User: The target is an HPr domain-containing protein from Bacteroidota.

Target sequence: MISKEYIITDPDGIHARPAANLIKIGRKFQSTIQIKKDKDPIELNSMIGLMTLGAKGGDSIMLTIEGEDELEAAQAIEDFFQNELSKP

Starting binder: DRAFRGIVERFSTPADAIDVLEGLLDDVQENPTNRRFNRLVEEALRLIRVRFRGLIRRVRDPREKRDSIRRYRELMRRIEETLEENRHQ

Predicted complex (target, then binder):
């Protein structure tokens, strides 16, 4: 099991295009990937769940990754946040 | 609810809409008794329908346009059928 915390620096949060890309990552791997902002984690393979998560700029989110390909999944998640969170 | 409009309005291509629709189909198929998810998906479909019309007008390649419309219609039909089935479970 891999657990990582990320701070969302994009002032629009996880908006339309990044959201679609993130769900593609969540569905690419066999690992179970969950994202949590508050108490109730959602599985990162639910588009409507991600759309309703309401993550905004400045929010802290926790990703939990567990499965046979969890290392590969964790790297893809890291790359996503580095690219989406690196915009000025 | 409030996030739906912002996300849908920022779709850049028909593929963005199709990718989201594929995700929504999985959502309603895997969560048939989750009334909140089903209701939210219905709301999202209304917004996506309007946005897709605008996006598809910008596609210049006739083959790409036709393939996108076909896939879009298939996904909409499947999602709507699944939602109807879910109402009776």
């Amino acid at each position: 099991m891999i657990s990582k915390e990320y701070i969302i620096t994009d002032p629009d949060g996880i908006h339309a295009r990044p959201a679609a890309n993130l769900i593609k990552i969540g569905r690419k791997f066999q690992s179970t990937i969950q994202i949590k902002k508050d108490k109730d984690p959602i599985e990162l393979n639910s588009m409507i769940g991600l759309m309703t998560l309401g993550a905004k700029g400045g929010d802290s989110i926790m990703l939990t990754i567990e499965g046979e390909d969890e290392l590969e999944a964790a790297q893809a998640i890291e790359d996503f946040f580095q690219n989406e969170l690196s915009k000025p | 609810d409030r996030a739906f409009r912002g996300i849908v309005e920022r779709f850049s291509t028909p593929a963005d809409a199709i990718d989201v629709l594929e995700g929504l189909l999985d959502d309603v198929q895997e969560n048939p008794t989750n009334r909140r998810f089903n209701r939210l998906v219905e709301e999202a479909l209304r917004l996506i329908r309007v946005r897709f019309r605008g996006l598809i007008r910008r596609v210049r390649d006739p083959r790409e346009k036709r393939d996108s419309i076909r896939r879009y219609r298939e996904l909409m039909r499947r999602i709507e059928e699944t939602l109807e089935e879910n109402r009776h479970q």

All structures and binding effects here are predictions, not measurements, and may be mistaken.

True or false: changing the binder's Ala3 to Leu and Asp27 to Glu would favor binding.

Reply: False; binding is predicted to weaken. Binder Ala3, in helix 1, only grazes target Met51. Binder Asp27, in helix 2, forms a salt bridge with target Arg27, rests against Ser46 and Ile48, and hydrogen bonds to the backbone of Met47 and Ile48. The longer Glu may misplace the carboxylate, but the variant has no reliable pose, and neither substitution is isolated.

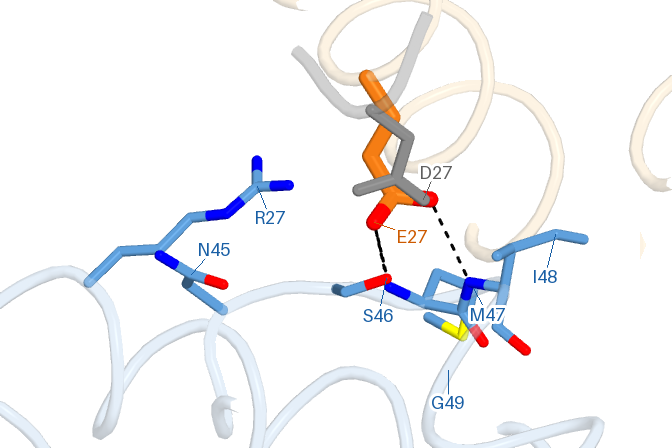
Asp27 to Glu near target Arg27, Met47 and Ile48, with the old side chain gray, the new one orange and target residues blue. Throughout, dashed lines are the polar contacts of just the one model drawn; the text follows the consensus of the predictions, so the two can differ.

User: Is Gly23 to Tyr likely to harm binding?

Reply: Yes, a loss is predicted. Binder Gly23, in helix 2, hydrogen bonds through its backbone to target Arg27. A ring may crowd this close approach, though the variant cannot be placed with confidence.

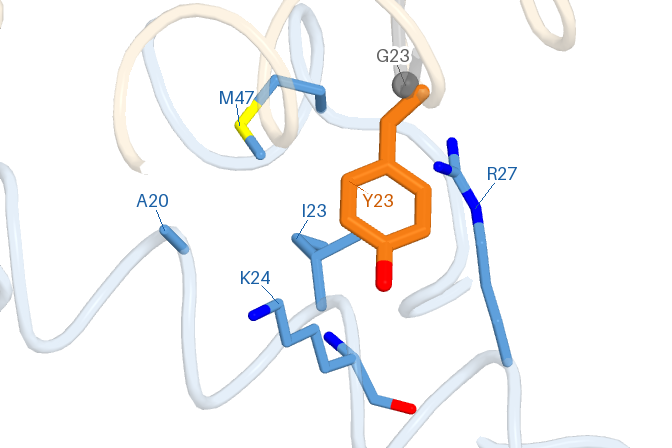
Gly23 to Tyr, overlaid on the earlier pose, near target Ile23, Lys24 and Arg27.

User: I'm thinking about Phe11 to Ile with Gly23 to Trp. Worth it?

Reply: Probably not; predicted binding falls sharply. Binder Phe11, in a loop, lies against target Ala16, and Ile might cover it less well. Trp may also crowd the spot where Gly23 meets target Arg27. No dependable pose emerges, and either substitution could contribute.

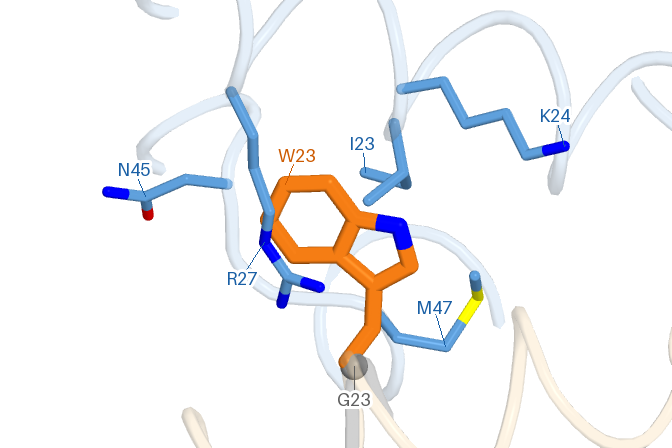
Gly23 to Trp, overlaid on the earlier pose, near target Lys24, Arg27 and Met47.

User: True or false: Asp19 to Met with Asp27 to Phe would favor binding.

Reply: False; a large loss is predicted. In helix 2, binder Asp19 pairs with target Lys24, and Asp27 with target Arg27. The new contacts are uncertain, but neither replacement can form a salt bridge, and Phe cannot reproduce the hydrogen bonds to the target backbone.

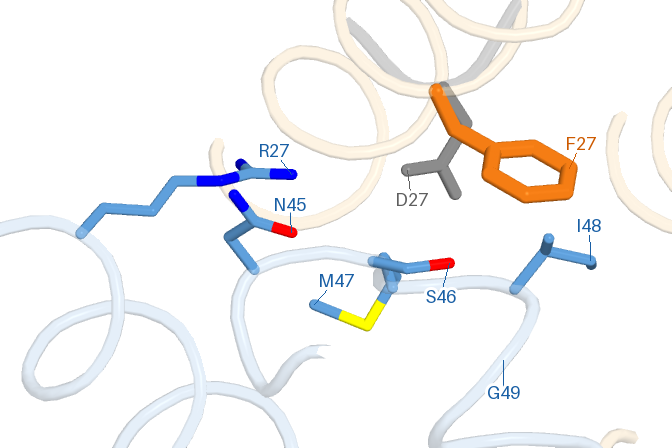
Asp27 to Phe, overlaid on the earlier pose, near target Arg27, Met47 and Ile48.

User: Is Gly23 to Ile likely to be harmful?

Reply: Yes, severely so in the prediction. No trustworthy pose shows what becomes of the backbone bond to target Arg27. Ile fares worse than the larger Tyr, so branching close to the backbone may be especially hard to accommodate here.

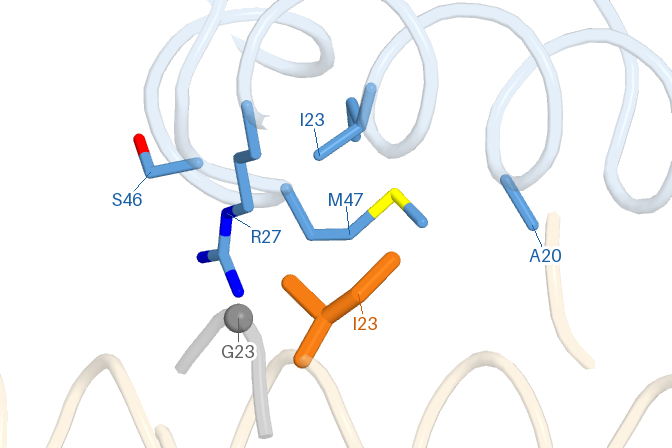
Gly23 to Ile near target Ala20, Arg27 and Met47.

User: Would Arg10 to Thr with Asp27 to Gln be worthwhile?

Reply: Probably not; binding is expected to drop steeply. Binder Arg10, in helix 1, only brushes target Asp12. Gln can hydrogen bond but lacks the charge that Asp27 offers target Arg27. That is a plausible cause, although the paired substitutions and an unresolved pose leave it open.

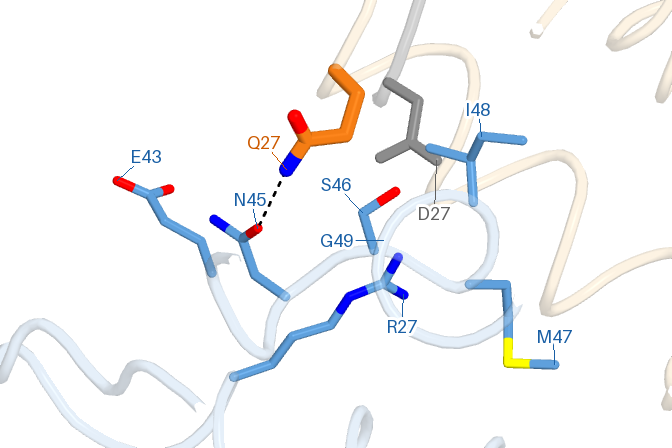
Asp27 to Gln near target Arg27, Ser46 and Met47.

User: True or false: Asp27 to Val alone would favor binding.

Reply: False; predicted binding is far weaker. Val can replace neither the salt bridge to target Arg27 nor the hydrogen bonds to the backbone of Met47 and Ile48. Its placement is uncertain, but this step isolates the position and suggests that the carboxylate anchors the binder.

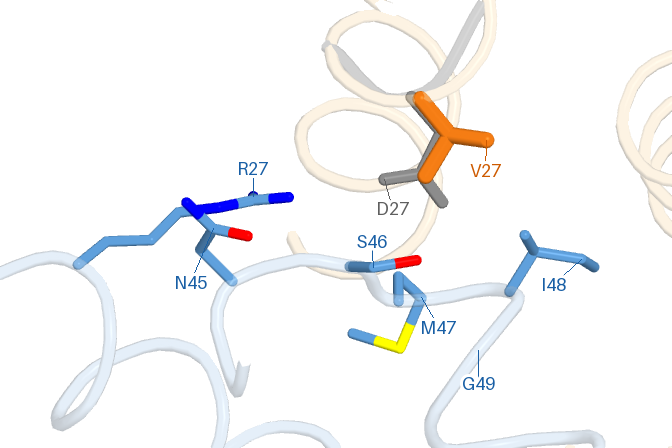
Asp27 to Val, overlaid on the earlier pose, near target Arg27, Met47 and Ile48.

User: Is Arg10 to Pro with Asp27 to Pro likely to hurt?

Reply: Yes, a large loss is expected. Besides removing the binder side chains that brush target Asp12 and pair with target Arg27, this puts prolines into helices 1 and 2. Proline lacks a backbone amide hydrogen and may distort both, though no convincing pose is available to check.

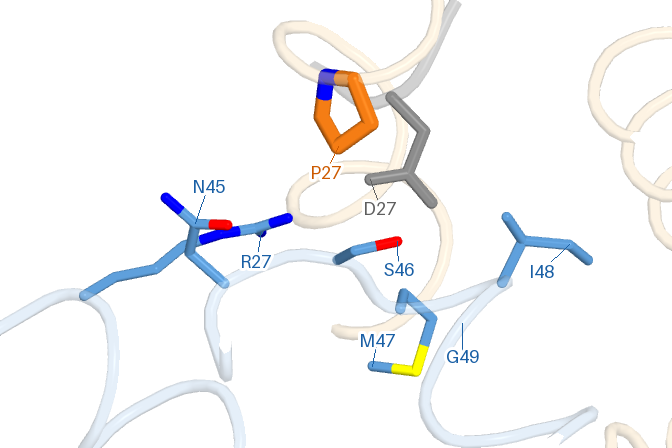
Asp27 to Pro, overlaid on the earlier pose, near target Arg27, Ser46 and Ile48.

User: How about Ile7 to Phe? Worth it?

Reply: Probably, yes. A large gain in binding is predicted. Binder Ile7, in helix 1, touches target Ala16 and Met51. Phe keeps both and reaches target His15 and Ala19, suggesting that the ring fills this largely nonpolar patch better. Binder Phe37 also gains contact with target Ser46. This variant replaces the starting binder as the template for further steps.

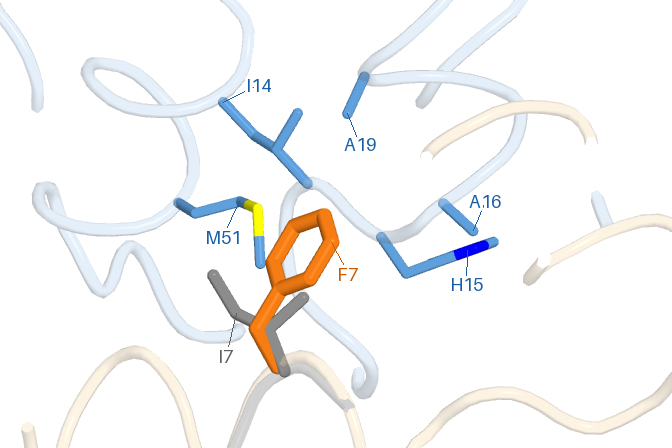
Ile7 to Phe, with the old binder overlaid on the new pose, near target His15, Ala16, Ala19 and Met51.

User: True or false: relative to the template, Val20 to Tyr would favor binding.

Reply: False; computed binding is much worse. In helix 2, both Val and Tyr meet target Ala16, Met47 and Met51. Elsewhere, however, binder Ala3, Phe7 and Phe11 lose their packing against target Thr52, Ala19 and Ala16, respectively. The larger ring may wedge the surfaces apart.

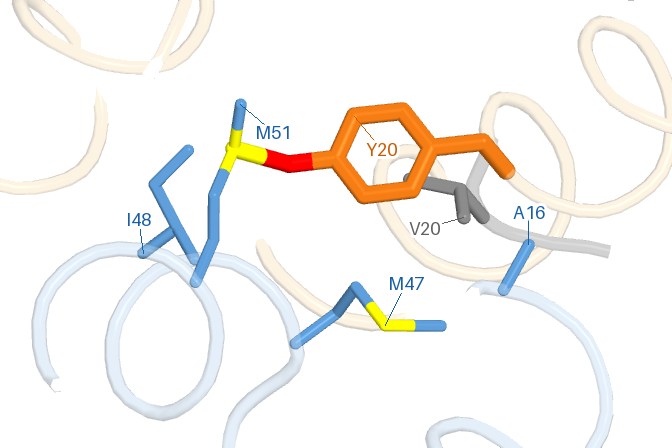
Val20 to Tyr near target Ala16, Met47 and Met51.

User: Is Phe37 to Met likely to be harmful?

Reply: No, it is predicted to help. In binder helix 3, Phe37 lies against target Ser46, whereas Met settles on Ile48, where a flexible nonpolar chain may fit better. Binder Asp19 also gains a salt bridge with target Arg17. Met37 joins the template.

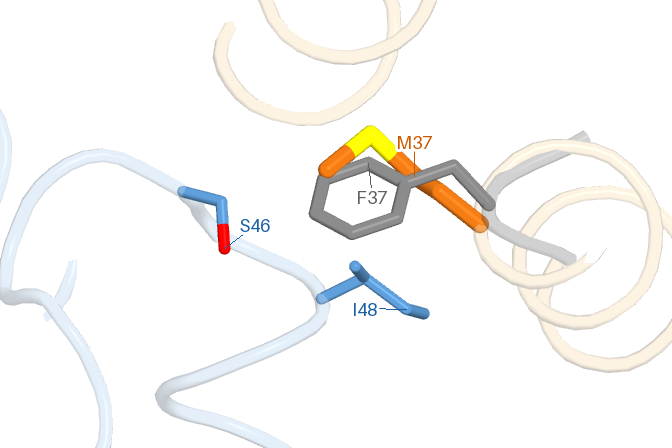
Phe37 to Met beside target Ser46 and Ile48.

User: I'm considering Leu24 to Glu with Asp27 to Leu. Worth it?

Reply: Probably not; predicted binding falls a long way. Binder Leu24, in helix 2, covers target Met47 and Ile48, while Asp27 bonds to their backbone and to target Arg27. The variant has no settled pose, but it presumably puts a charge against nonpolar side chains and a hydrocarbon against polar groups.

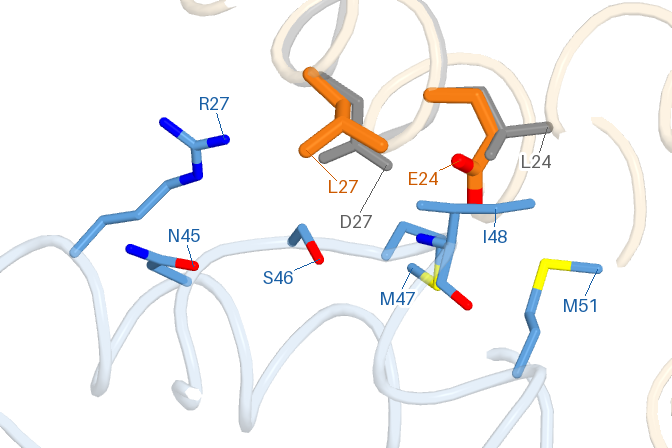
Leu24 to Glu and Asp27 to Leu, overlaid on the earlier pose, near target Arg27, Met47 and Ile48.

User: True or false: Phe4 to Ile with Glu30 to Asp would favor binding.

Reply: True, according to the prediction. In binder helix 1, Ile4 meets target Ile48, Met51 and Thr52, just as Phe does. In helix 2, Glu30 has no lasting contact, while Asp30 just reaches target Arg27. Better fit or charge attraction could contribute, but the contacts do not settle which. Both substitutions enter the template.

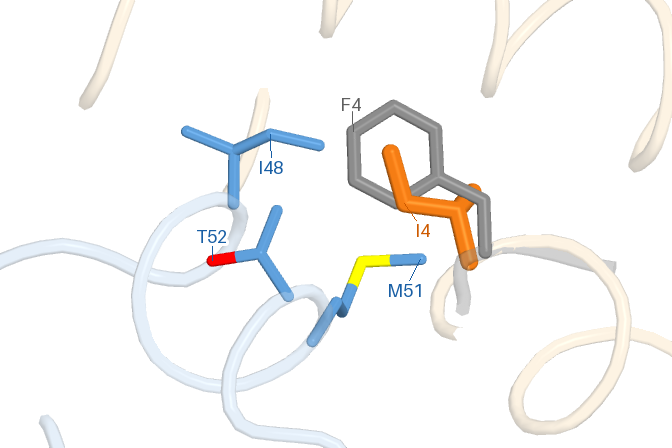
Phe4 to Ile against target Ile48, Met51 and Thr52.

User: Is Ile4 to Ser with Ala44 to Val likely to be harmful?

Reply: No, the predicted effect is neutral. Binder Ser4 gives up the packing of Ile and only skims target Met51 and Thr52. In helix 3, Val44 sits against target Ile48 and Met51, which Ala hardly reaches. A loss and a gain may cancel. The template stays as it is.

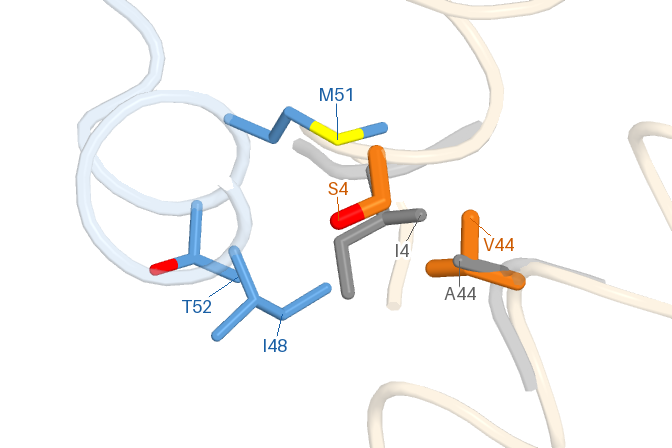
Ile4 to Ser and Ala44 to Val near target Ile48, Met51 and Thr52.

User: Is Asp19 to Gln worth making?

Reply: Not for binding; little change is expected. The binder trades its salt bridge with target Arg17 for packing against Arg17 and Ala20, apparently an even exchange. The template keeps Asp19.

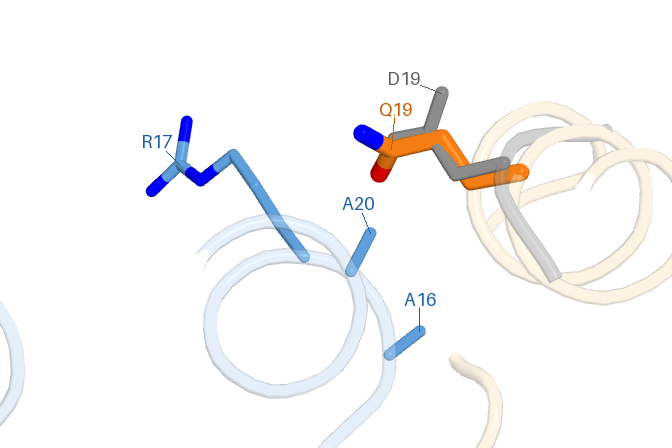
Asp19 to Gln near target Ala16, Arg17 and Ala20.

User: True or false: Asn38 to Gln would favor binding.

Reply: False; predicted binding is about the same. Neither side chain keeps contact with the target from this position in binder helix 3, which probably explains it. The template is unchanged.

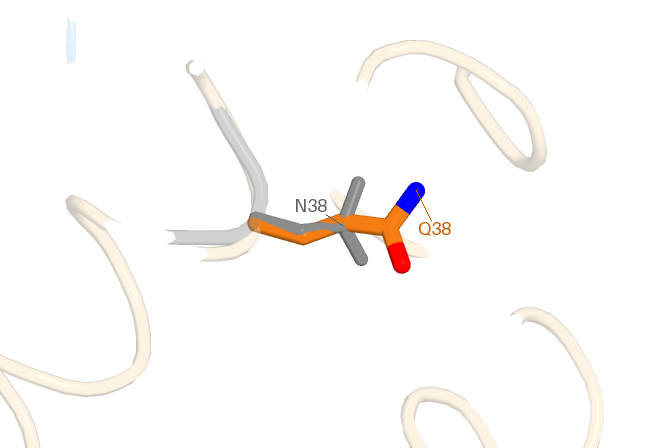
Asn38 to Gln, with no target residue close enough to be drawn.

User: Is Ile4 to Val likely to hurt?

Reply: No, it is expected to be neutral. The shorter Val loses contact with target Ile48 but retains Met51 and Thr52, which seems sufficient. Ile4 stays in the template.

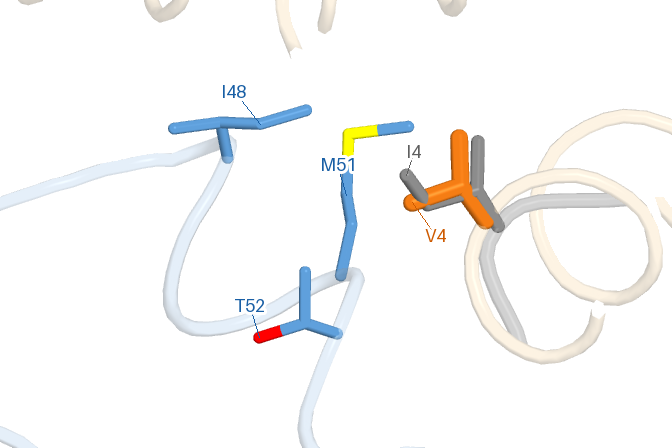
Ile4 to Val near target Ile48, Met51 and Thr52.

User: I'm thinking about Asp1 to Ser with Asp19 to Leu. Worth it?

Reply: Probably, yes. A gain in binding is predicted. At the binder's N-terminus, Asp1 grazes target Thr52, and Ser makes no stable contact. Binder Leu19 replaces the salt bridge with packing against target Arg17 and Ala20. Gln reaches the same residues without a gain, so Leu may better suit alanine and the hydrocarbon stem of arginine, but Ser1 could also contribute. Both are carried forward.

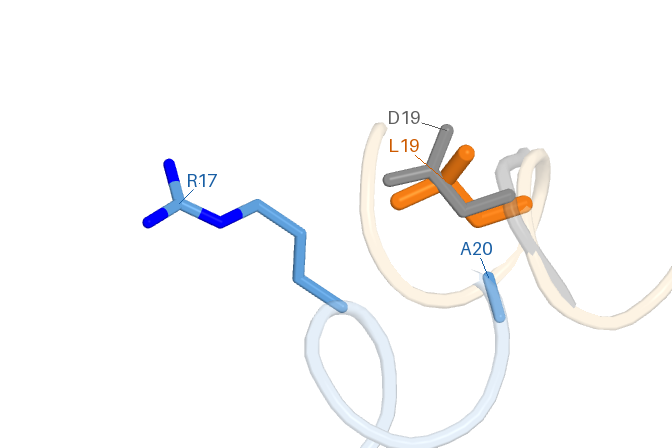
Asp19 to Leu beside target Arg17 and Ala20.

User: Which design comes out best overall?

Reply: The one combining Asp1 to Ser, Phe4 to Ile, Ile7 to Phe, Asp19 to Leu, Glu30 to Asp and Phe37 to Met. Its interface is confidently modelled, and it is predicted to bind far better than the starting binder.

Its sequence: SRAIRGFVERFSTPADAILVLEGLLDDVQDNPTNRRMNRLVEEALRLIRVRFRGLIRRVRDPREKRDSIRRYRELMRRIEETLEENRHQ

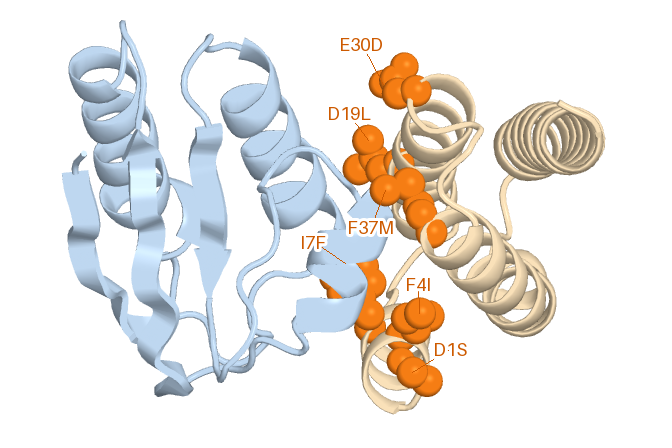
The whole final complex, with the target pale blue, the binder pale orange and side chains that differ from the start as orange spheres.

User: What does this target want from a binder?

Reply: The predictions favor a polar anchor beside a closely fitted nonpolar surface. The anchor is binder Asp27, whose short acidic side chain engages target Arg27 and the backbone of Met47 and Ile48. In the final model, binder Asp26 and Asp30 also pair with that arginine.

For the nonpolar surface, the clearest predicted gain comes from an aromatic ring at binder position 7, spanning target His15, Ala16, Ala19 and Met51. Ile or Val suits position 4, and Met is preferred to Phe at 37, where it joins binder Leu24, Leu40 and Val41 around target Ile48. Binder position 19 needs no charge, and Leu is favored there, at least alongside Ser1.

The predictions argue against replacing binder Asp27, adding bulk at Gly23, or putting a large ring in place of the compact Val20. A charge at Leu24 and prolines within the helices also look best avoided, although both appear only together with the loss of Asp27.